The target is a DUF6894 domain-containing protein from Rhizobiaceae.

Target sequence: MPLTEMHRYFFHIRECNGLELDDEGIEFADDVAARFGAISAAKEMVVEAVTCDLKIDGRQLEVMSASGELVAVIPLRSVIKV

Starting antibody Fv, numbered sequentially along each chain: VH: QVQLQESGPGLVKPSETLSLTCTVSGFSVSKANLHWVRQAPGKGLEWLGVIYDSGSTNYNTPFTSRLTISVDTSKNQFSLKLSSVTAADTAVYYCARAEYGAFEHWGQGTLVTVSS VL: EIVLTQSPDFQSVTPKEKVTITCRASQSIVTNLHWYQQKPDQSPKLLIKHADTLESGIPSRFSGSGSGTDFTLTINSLEAEDAATYYCQQVSNGIFTFGQGTKLEIK

The predicted pose of the binder on its target:
């Protein structure tokens, strides 16, 4: 009965040579949900990098709302426990 | 080719409503985040407000009681109404399209003079 | 609300010199800062987005850097046509703000 309003978020990838824009976006209910989604995406990127013998480097996800605000920053290294 | 063009009266009397229209081409008004920005003569840029592709609006704090931004999808236009104008509202008014929070496309601007 | 303070307000410059303009945010905006050029009687033009990403069609003599609160626009080897006013801009809590502007003139 209540309408749940979804909001579009963009998971941009910050590299040493610039920002790689997410031109599709993903819908989440709020900023908290988008942050958890970004952490999950960062974990998948780390798994892929390890599987393909690629470096993780200093890359990070920059979570952007539809208004163009950064609502979270997730360094790929931050999702690794050692 | 993305284009935006402002139109409307260049002269408005104090206490009346300033009304401007931005006609866009190369994209649909319903698929973009569309803004109004103004610049008083010899001054800097001042953001007025936005209408998002969802139809939601947000206005800069000083303008929340006077500003209305709306869209007309059938004409591919969006508009500005600023009520109760004074000489302080004399400015060049720009419409602009933002992507990822940056204003990538701007209209040419139109000067509106509020003369008492 | 976030205030952007540019420095300097005005600078008289000689062609071929390196020019540096700064923008300071009152709170961290991470890398979410954009730069514009505005020539007299023209609309602003986007130069740099997201602190360091050059907009398509902008000459490579322009570059941006910074994160957090301190940001820099650099013009390597100034050209005469670079005489203009430069603005930084950000969005936070749904409110878009510009710096007060930096005017560059040719000596």
């Amino acid at each position: 009965m209540p309408l749940t309003e979804m909001h579009r978020y963009f998971f941009h990838i910050r590299e040493c040579n610039g920002l790689e824009l997410d031109d599709e976006g993903i819908e989440f209910a709020d900023d908290v949900a988008a942050r958890f989604g970004a952490i999950s995406a960062a974990k998948e990127m780390v798994v892929e990098a390890v599987t393909c013998d690629l470096k993780i480097d200093g890359r990070q996800l920059e979570v952007m709302s539809a208004s163009g605000e950064l609502v979270a920053v997730i360094p790929l290294r931050s999702v690794i426990k050692v | 080719q993305v284009q935006l063009q402002e139109s409307g009266p260049g002269l408005v009397k104090p206490s009346e409503t300033l009304s401007l229209t931005c006609t866009v081409s190369g994209f649909s008004v319903s698929k973009a985040n569309l803004h109004w920005v103004r610049q008083a003569p010899g001054k800097g840029l001042e953001w007025l407000g936005v209408i998002y592709d969802s139809g939601s609006t947000n206005y800069n704090t000083p303008f929340t009681s006077r500003l209305t931004i709306s869209v007309d999808t059938s004409k591919n236009q969006f508009s500005l109404k600023l009520s109760s104008v004074t000489a302080a509202d004399t400015a060049v008014y720009y419409c602009a399209r933002a992507e990822y929070g940056a204003f990538e496309h701007w209209g040419q601007g139109t000067l509106v003079t509020v003369s008492s | 609300e976030i205030v952007l303070t540019q420095s300097p307000d005005f600078q008289s410059v000689t062609p071929k010199e390196k020019v540096t303009i700064t923008c300071r945010a009152s709170q961290s905006i991470v890398t979410n800062l954009h730069w514009y050029q505005q020539k007299p009687d023209q609309s602003p033009k986007l130069l740099i987005k997201h602190a360091d990403t050059l907009e398509s069609g902008i000459p490579s003599r322009f570059s941006g850097s910074g994160s957090g609160t301190d940001f820099t626009l650099t013009i390597n080897s100034l050209e005469a046509e670079d005489a203009a006013t430069y603005y930084c801009q950000q969005v936070s809590n749904g409110i878009f703000t510009f710096g007060q502007g930096t005017k560059l003139e040719i000596k």

All structures, and every gain or loss in binding, are computed predictions that no measurement has confirmed.

Problem: Light-chain Thr53 hydrogen-bonds to the backbone of target Leu19. What does p.Thr53Val do?

Solution: It is predicted to stabilize the complex, and this variant becomes the current lead, the base for new variants until it is replaced. Val53 rests against Leu19, and light-chain His50 gains contact with target Met64. Nonpolar packing seems to outweigh the lost bond.

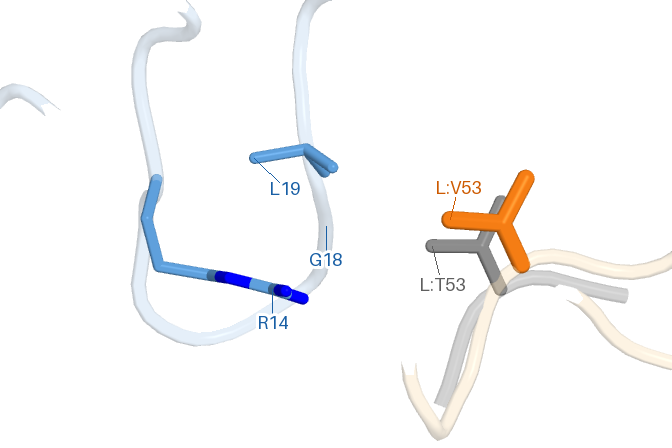
Light-chain p.Thr53Val near target Arg14 and Leu19, with the old side chain gray, the new one orange and the target blue. Each close-up shows one of several predicted models, with close polar atoms joined by dashes; the description keeps to bonds found in a majority of the models.

Problem: Heavy-chain Tyr52 lies against target Ser67. How does p.Tyr52Arg fare?

Solution: The change is predicted to be harmful and is dropped. No reliable pose emerges, but a flexible, charged side chain may be a poor substitute for the flat ring.

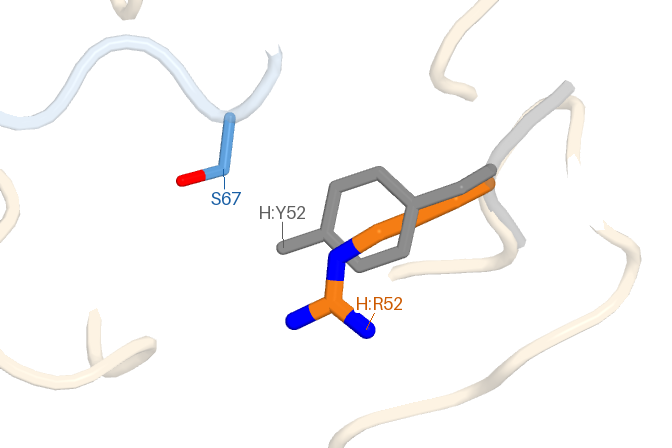
Heavy-chain p.Tyr52Arg beside target Ser67.

Problem: Light-chain Val30 touches target Leu70 and Val73. What follows from p.Val30Phe?

Solution: Predicted to be helpful, it joins the current lead. Phe30 meets the same hydrophobic pair and probably covers it more fully. That apparently offsets two light-chain losses: the His50 contact with target Met64 and the Gly94 backbone hydrogen bond to target Glu69.

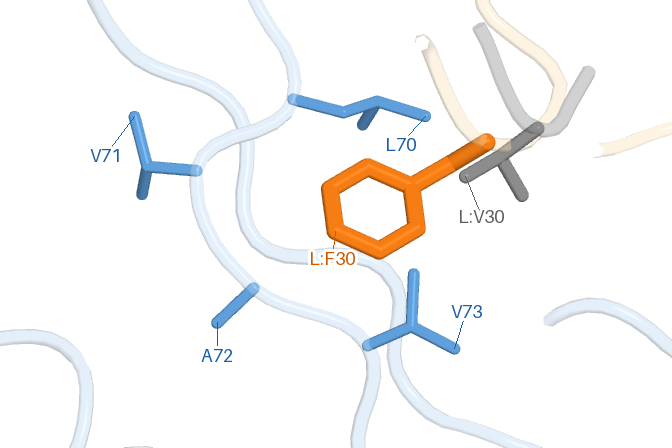
Light-chain p.Val30Phe with target Leu70 through Val73.

Problem: Light-chain Asn32 hydrogen-bonds to the target's Gly68 backbone and contacts its Leu70, while light-chain Ser92 grazes target Glu69. What happens with p.Asn32Arg plus p.Ser92Phe?

Solution: The pair is predicted to destabilize the complex greatly, and neither is kept. The antibody cannot be placed with confidence. Crowding by either larger side chain is plausible.

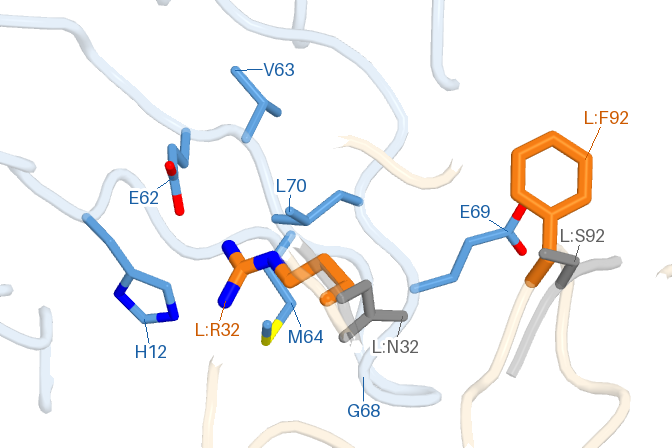
Light-chain p.Asn32Arg and p.Ser92Phe, overlaid on the earlier pose, near target Gly68, Glu69 and Leu70.

Problem: The backbone of light-chain Asn93 hydrogen-bonds to target Glu69, and light-chain Phe96 brushes target Ser67. What comes of p.Asn93Arg with p.Phe96Gln?

Solution: This variant is predicted to be very harmful and is set aside. Its pose is uncertain, so contacts offer no explanation. Losing the ring at 96 may matter, but the changes are not tested separately.

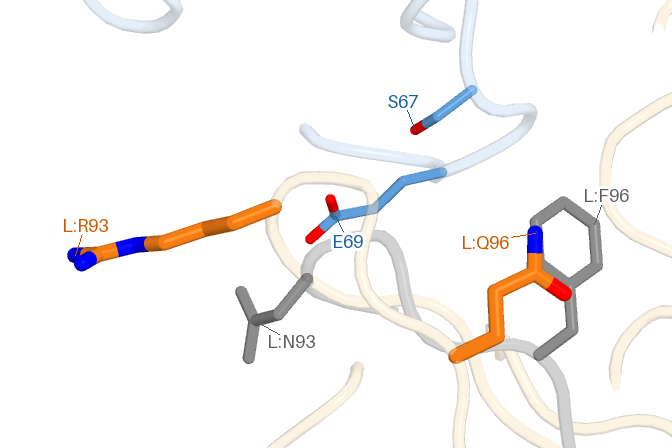
Light-chain p.Asn93Arg and p.Phe96Gln with target Ser67 and Glu69.

Problem: Heavy-chain Tyr100 nestles against target Phe10, His12, Leu21 and Met64 and hydrogen-bonds to the target's Asp22 backbone. What is the effect of p.Tyr100His?

Solution: It is predicted to be harmless but no real gain, so the current lead stands. His100 keeps the same packing partners and bonds to target Asp23 instead. Either polar aromatic ring seems to suit this patch.

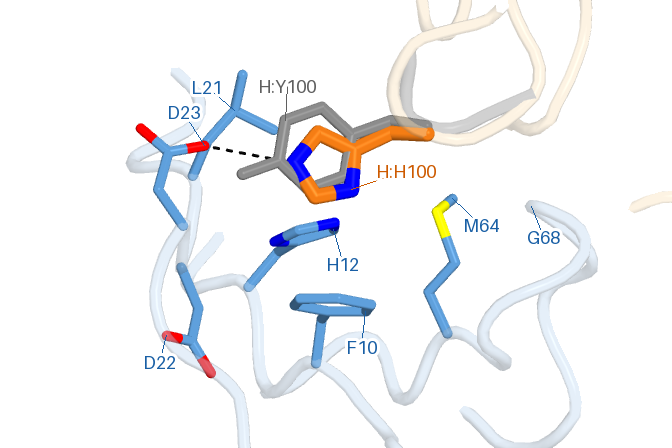
Heavy-chain p.Tyr100His among target Phe10, His12, Leu21, Asp22, Asp23 and Met64.

Problem: Light-chain Asn32 engages target Gly68 and Leu70, and light-chain Asn93 bonds through its backbone to target Glu69. How do p.Asn32Ser and p.Asn93Lys perform together?

Solution: They are predicted to stabilize the complex, and both are carried forward. The contacts stay the same and do not explain the gain. Serine may fit more easily, or lysine may complement the acidic surface nearby.

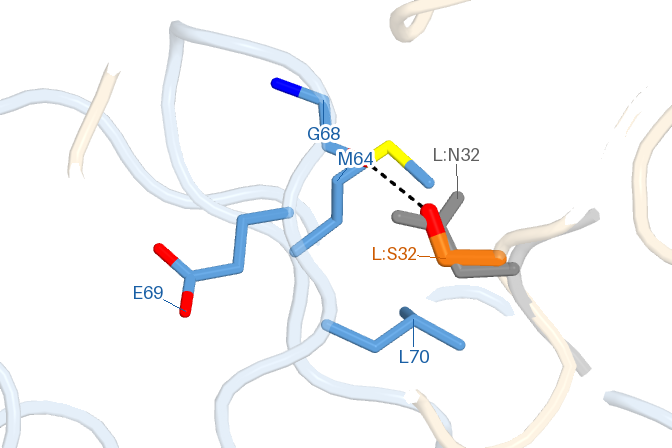
Light-chain p.Asn32Ser near target Gly68 and Leu70.

Problem: Heavy-chain Tyr100 occupies the patch around target Phe10, while light-chain Gly94 skims target Ser67 and Glu69. What if p.Tyr100His is combined with p.Gly94Asp?

Solution: The combination is predicted to be helpful and becomes the current lead. His100 again hydrogen-bonds to target Asp23, Asp94 to target Ser67, and heavy-chain Asn33 regains its bond to the target's Ala66 backbone. Since histidine alone is neutral in an earlier variant, Asp94 is the likelier contributor.

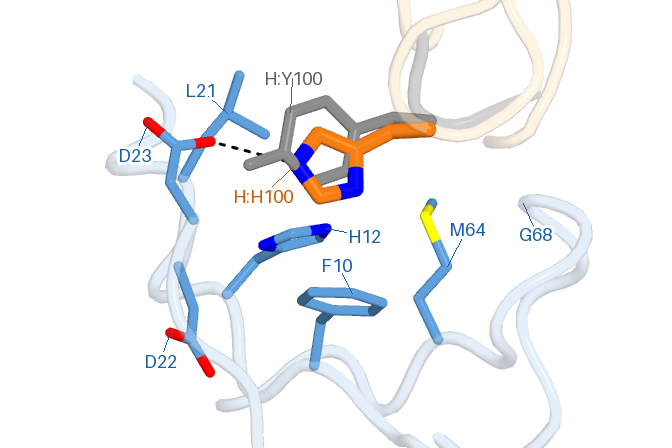
Heavy-chain p.Tyr100His with target Phe10, His12, Leu21, Asp23 and Met64.

Problem: Heavy-chain Gly101 lightly touches target Ser67 and Gly68. Light-chain Thr31 lies against target Arg14 and hydrogen-bonds to it and to target Glu62. What do p.Gly101Thr and p.Thr31Asn bring?

Solution: A large destabilization is predicted, and both are discarded. No dependable pose is found. Threonine may not fit where glycine sits, or asparagine may disrupt the bonds at 31.

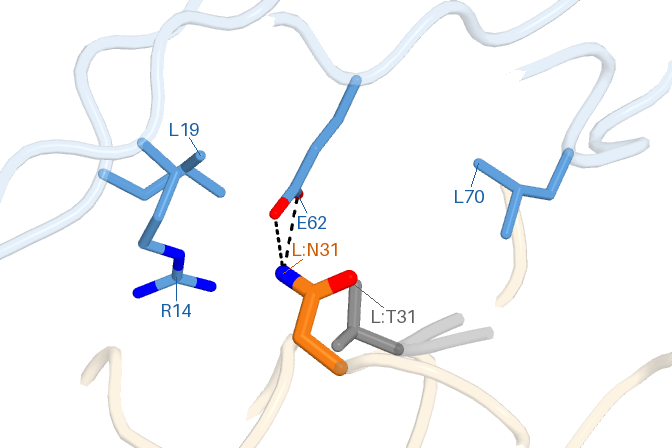
Light-chain p.Thr31Asn near target Arg14 and Glu62.

Problem: Heavy-chain Thr57 makes no lasting target contact, and light-chain Phe96 only just reaches target Ser67. What results from p.Thr57Ile with p.Phe96Tyr?

Solution: Together they are predicted to stabilize the complex, and both enter the current lead. Tyr96 presses against Ser67 and hydrogen-bonds to its backbone, while light-chain Asp94 loses its bond to that serine. Ile57 still has no steady contact, so the new hydroxyl is a plausible cause, though no variant isolates it.

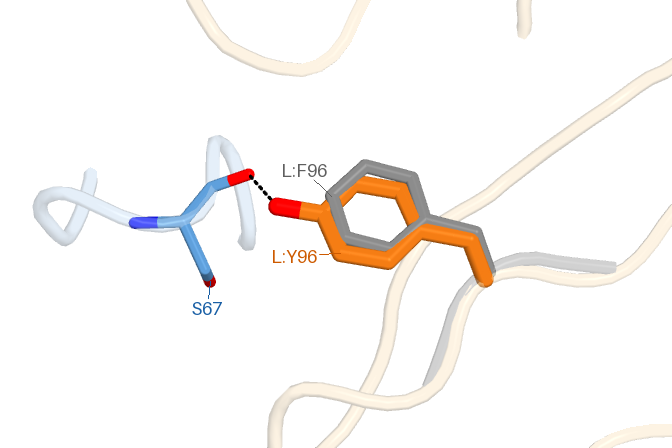
Light-chain p.Phe96Tyr beside target Ser67.

Problem: Light-chain Phe30 covers target Leu70 and Val73. How does p.Phe30Thr compare?

Solution: It is predicted to be harmful, so phenylalanine stays. Thr30 hardly reaches either residue, and light-chain Ser32 loses its hold on target Gly68 and Leu70. A small polar side chain probably leaves this hydrophobic patch underfilled.

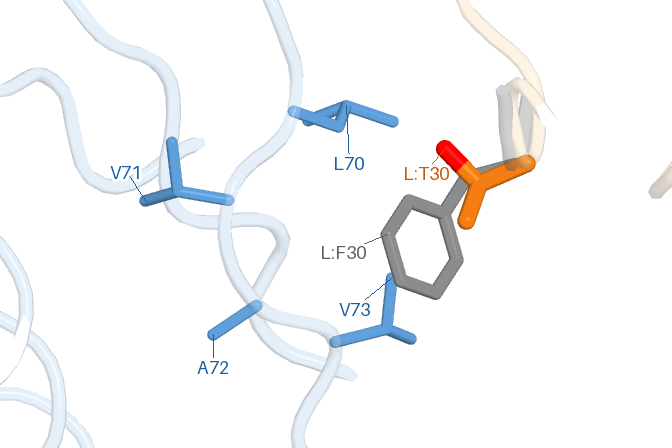
Light-chain p.Phe30Thr with target Leu70 through Val73.

Problem: Heavy-chain Asn33 hydrogen-bonds to the target's Ala66 backbone, and light-chain Thr31 to target Arg14 and Glu62. What happens with p.Asn33Leu and p.Thr31Glu?

Solution: The variant is predicted to destabilize the complex severely and is rejected. Leu33 cannot make the bond and merely grazes target Ala66 and Ser67. Glu31 still touches Arg14, but loses the hydrogen bonds and brings its negative charge close to Glu62. Lost bonds and repulsion may both contribute.

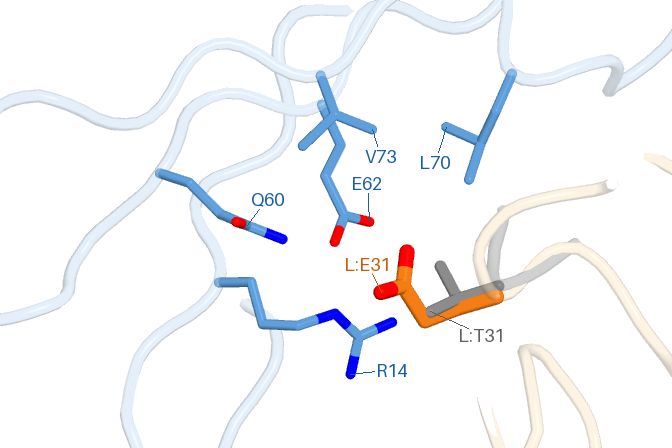
Light-chain p.Thr31Glu near target Arg14 and Glu62.

Problem: Light-chain Asp52 forms a salt bridge with target Arg14. What does p.Asp52Thr do?

Solution: The predicted effect is neutral, and aspartate is retained. Thr52 hydrogen-bonds to Arg14, suggesting that an uncharged polar partner serves about as well.

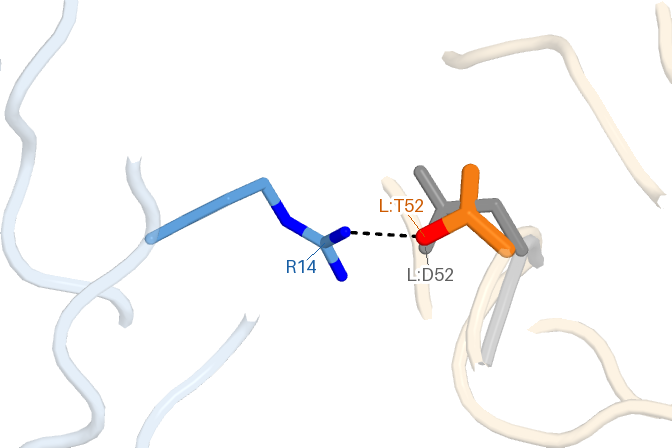
Light-chain p.Asp52Thr beside target Arg14.

Problem: Heavy-chain Gly101 skirts target Ser67 and Gly68, and light-chain Val53 contacts target Leu19. How do p.Gly101Leu and p.Val53Ile fare?

Solution: They are predicted to be very harmful, and neither is adopted. The pose shifts, with Ile53 also reaching target Leu21 and Leu101 making only glancing contacts. Despite some gains elsewhere, heavy-chain Asn33, Tyr52 and His100 lose target Ala66, Ser67 and His12, respectively. Bulk at 101 may displace the antibody, although that position is never changed alone.

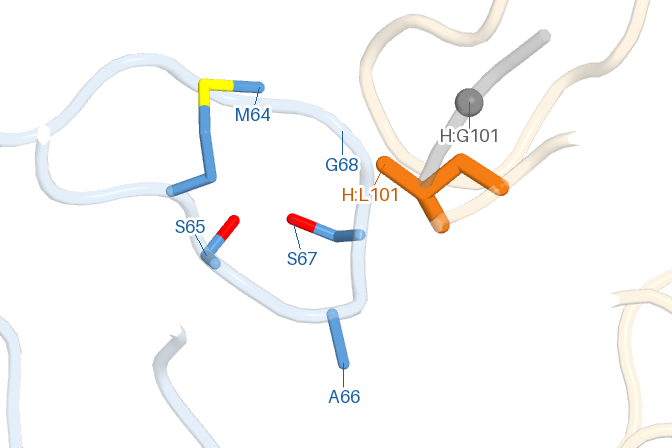
Heavy-chain p.Gly101Leu with target Met64 through Gly68.

Problem: Light-chain Val91 lies along target Ser67, Gly68 and Glu69. What follows from p.Val91Pro?

Solution: Proline is predicted to destabilize the complex, so valine remains. Pro91 touches Gly68 and makes backbone hydrogen bonds with Ser67 and Glu69, and other new contacts include a salt bridge from light-chain Lys93 to target Asp31. However, light-chain Ser32 stops packing against target Leu70, and light-chain Ser92 loses its bond to Glu69. The rigid ring may reshape the loop at a cost the new bonds do not repay.

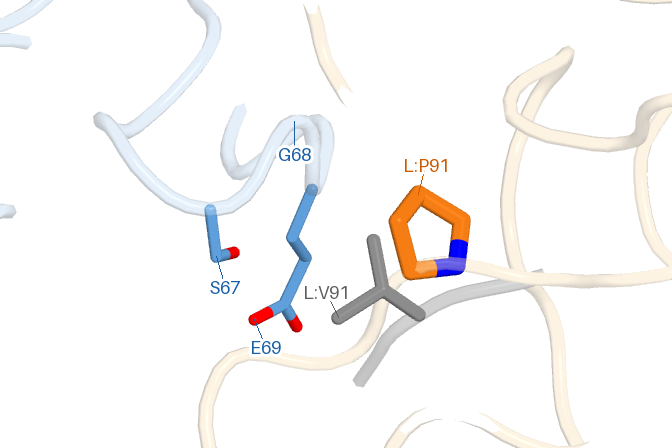
Light-chain p.Val91Pro with target Ser67, Gly68 and Glu69.

Problem: Light-chain Ser32 contacts target Gly68 and Leu70, and the light-chain Lys93 backbone bonds to target Glu69. What if p.Ser32Asn and p.Lys93Asn restore the starting residues?

Solution: The reversal is predicted to be harmful and is not kept. Both positions hold their contacts, though light-chain Val91 no longer packs against Glu69. This supports the serine and lysine pair without showing which matters more.

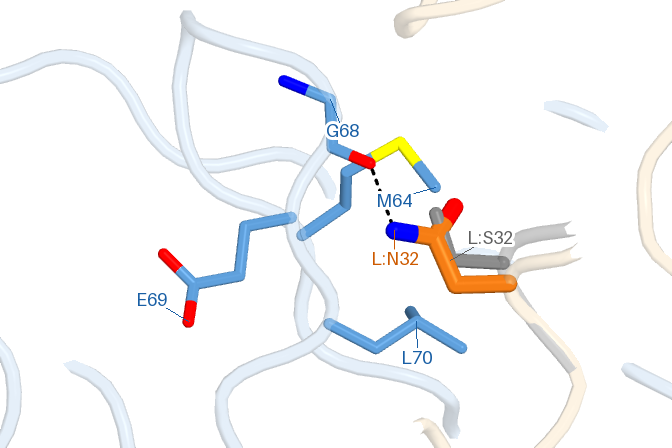
Light-chain p.Ser32Asn near target Gly68, Glu69 and Leu70.

Problem: Light-chain Phe30 rests on target Leu70 and Val73, and light-chain Asp52 pairs with target Arg14. What comes of p.Phe30Ile plus p.Asp52Tyr?

Solution: A less stable complex is predicted, leaving the current lead in place. Ile30 touches the same residues, while Tyr52 trades the salt bridge for packing against Arg14. Less hydrophobic surface at 30, the lost polar pairing, or both could be responsible.

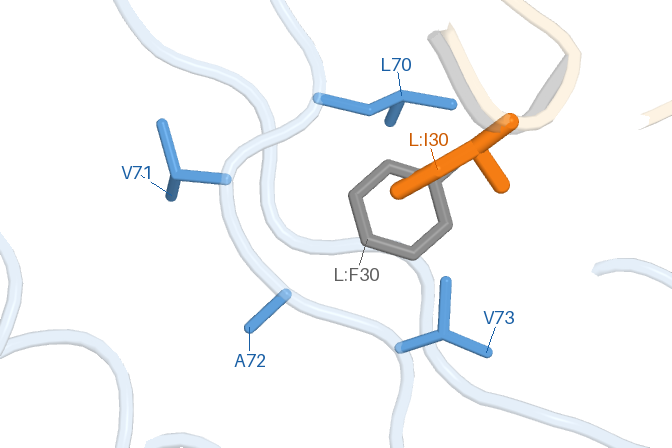
Light-chain p.Phe30Ile with target Leu70 through Val73.

The best design overall carries heavy-chain p.Thr57Ile and p.Tyr100His, with light-chain p.Val30Phe, p.Asn32Ser, p.Thr53Val, p.Asn93Lys, p.Gly94Asp and p.Phe96Tyr. It is predicted to form a far more stable complex than the starting antibody, with a confidently modelled interface.

Final sequence: VH: QVQLQESGPGLVKPSETLSLTCTVSGFSVSKANLHWVRQAPGKGLEWLGVIYDSGSINYNTPFTSRLTISVDTSKNQFSLKLSSVTAADTAVYYCARAEHGAFEHWGQGTLVTVSS VL: EIVLTQSPDFQSVTPKEKVTITCRASQSIFTSLHWYQQKPDQSPKLLIKHADVLESGIPSRFSGSGSGTDFTLTINSLEAEDAATYYCQQVSKDIYTFGQGTKLEIK

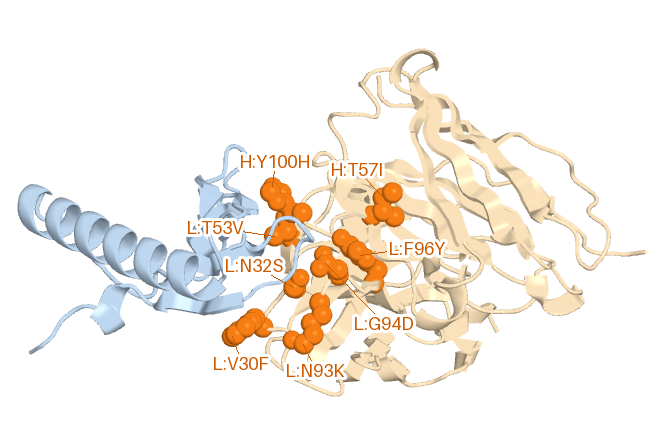
The whole final complex, with the target pale blue, the antibody pale orange and side chains that differ from the start as orange spheres.

For the target's nonpolar patches, the predictions favor a large aromatic side chain at light-chain 30 over target Leu70 and Val73, and valine at light-chain 53 against target Leu19. Heavy-chain 100 can be tyrosine or histidine where it meets target Phe10, His12, Leu21 and Met64.

Along the target loop from Ala66 to Glu69, they favor hydrogen bonds to the backbone from heavy-chain Asn33 and light-chain Ser32 and Tyr96, supported by packing from heavy-chain Tyr52 and light-chain Val91. Light-chain Lys93 is favored together with Ser32. Target Arg14 appears to want polar partners: threonine at light-chain 31, which also bonds to target Glu62, and aspartate or threonine at light-chain 52.

The predictions disfavor arginine at heavy-chain 52, threonine at light-chain 30 and proline at light-chain 91. Less certainly, because the evidence comes from paired changes, they also argue against replacing heavy-chain Gly101 or Asn33, adding bulk at light-chain 32 and 92, removing the ring at light-chain 96, or placing a negative charge beside target Glu62.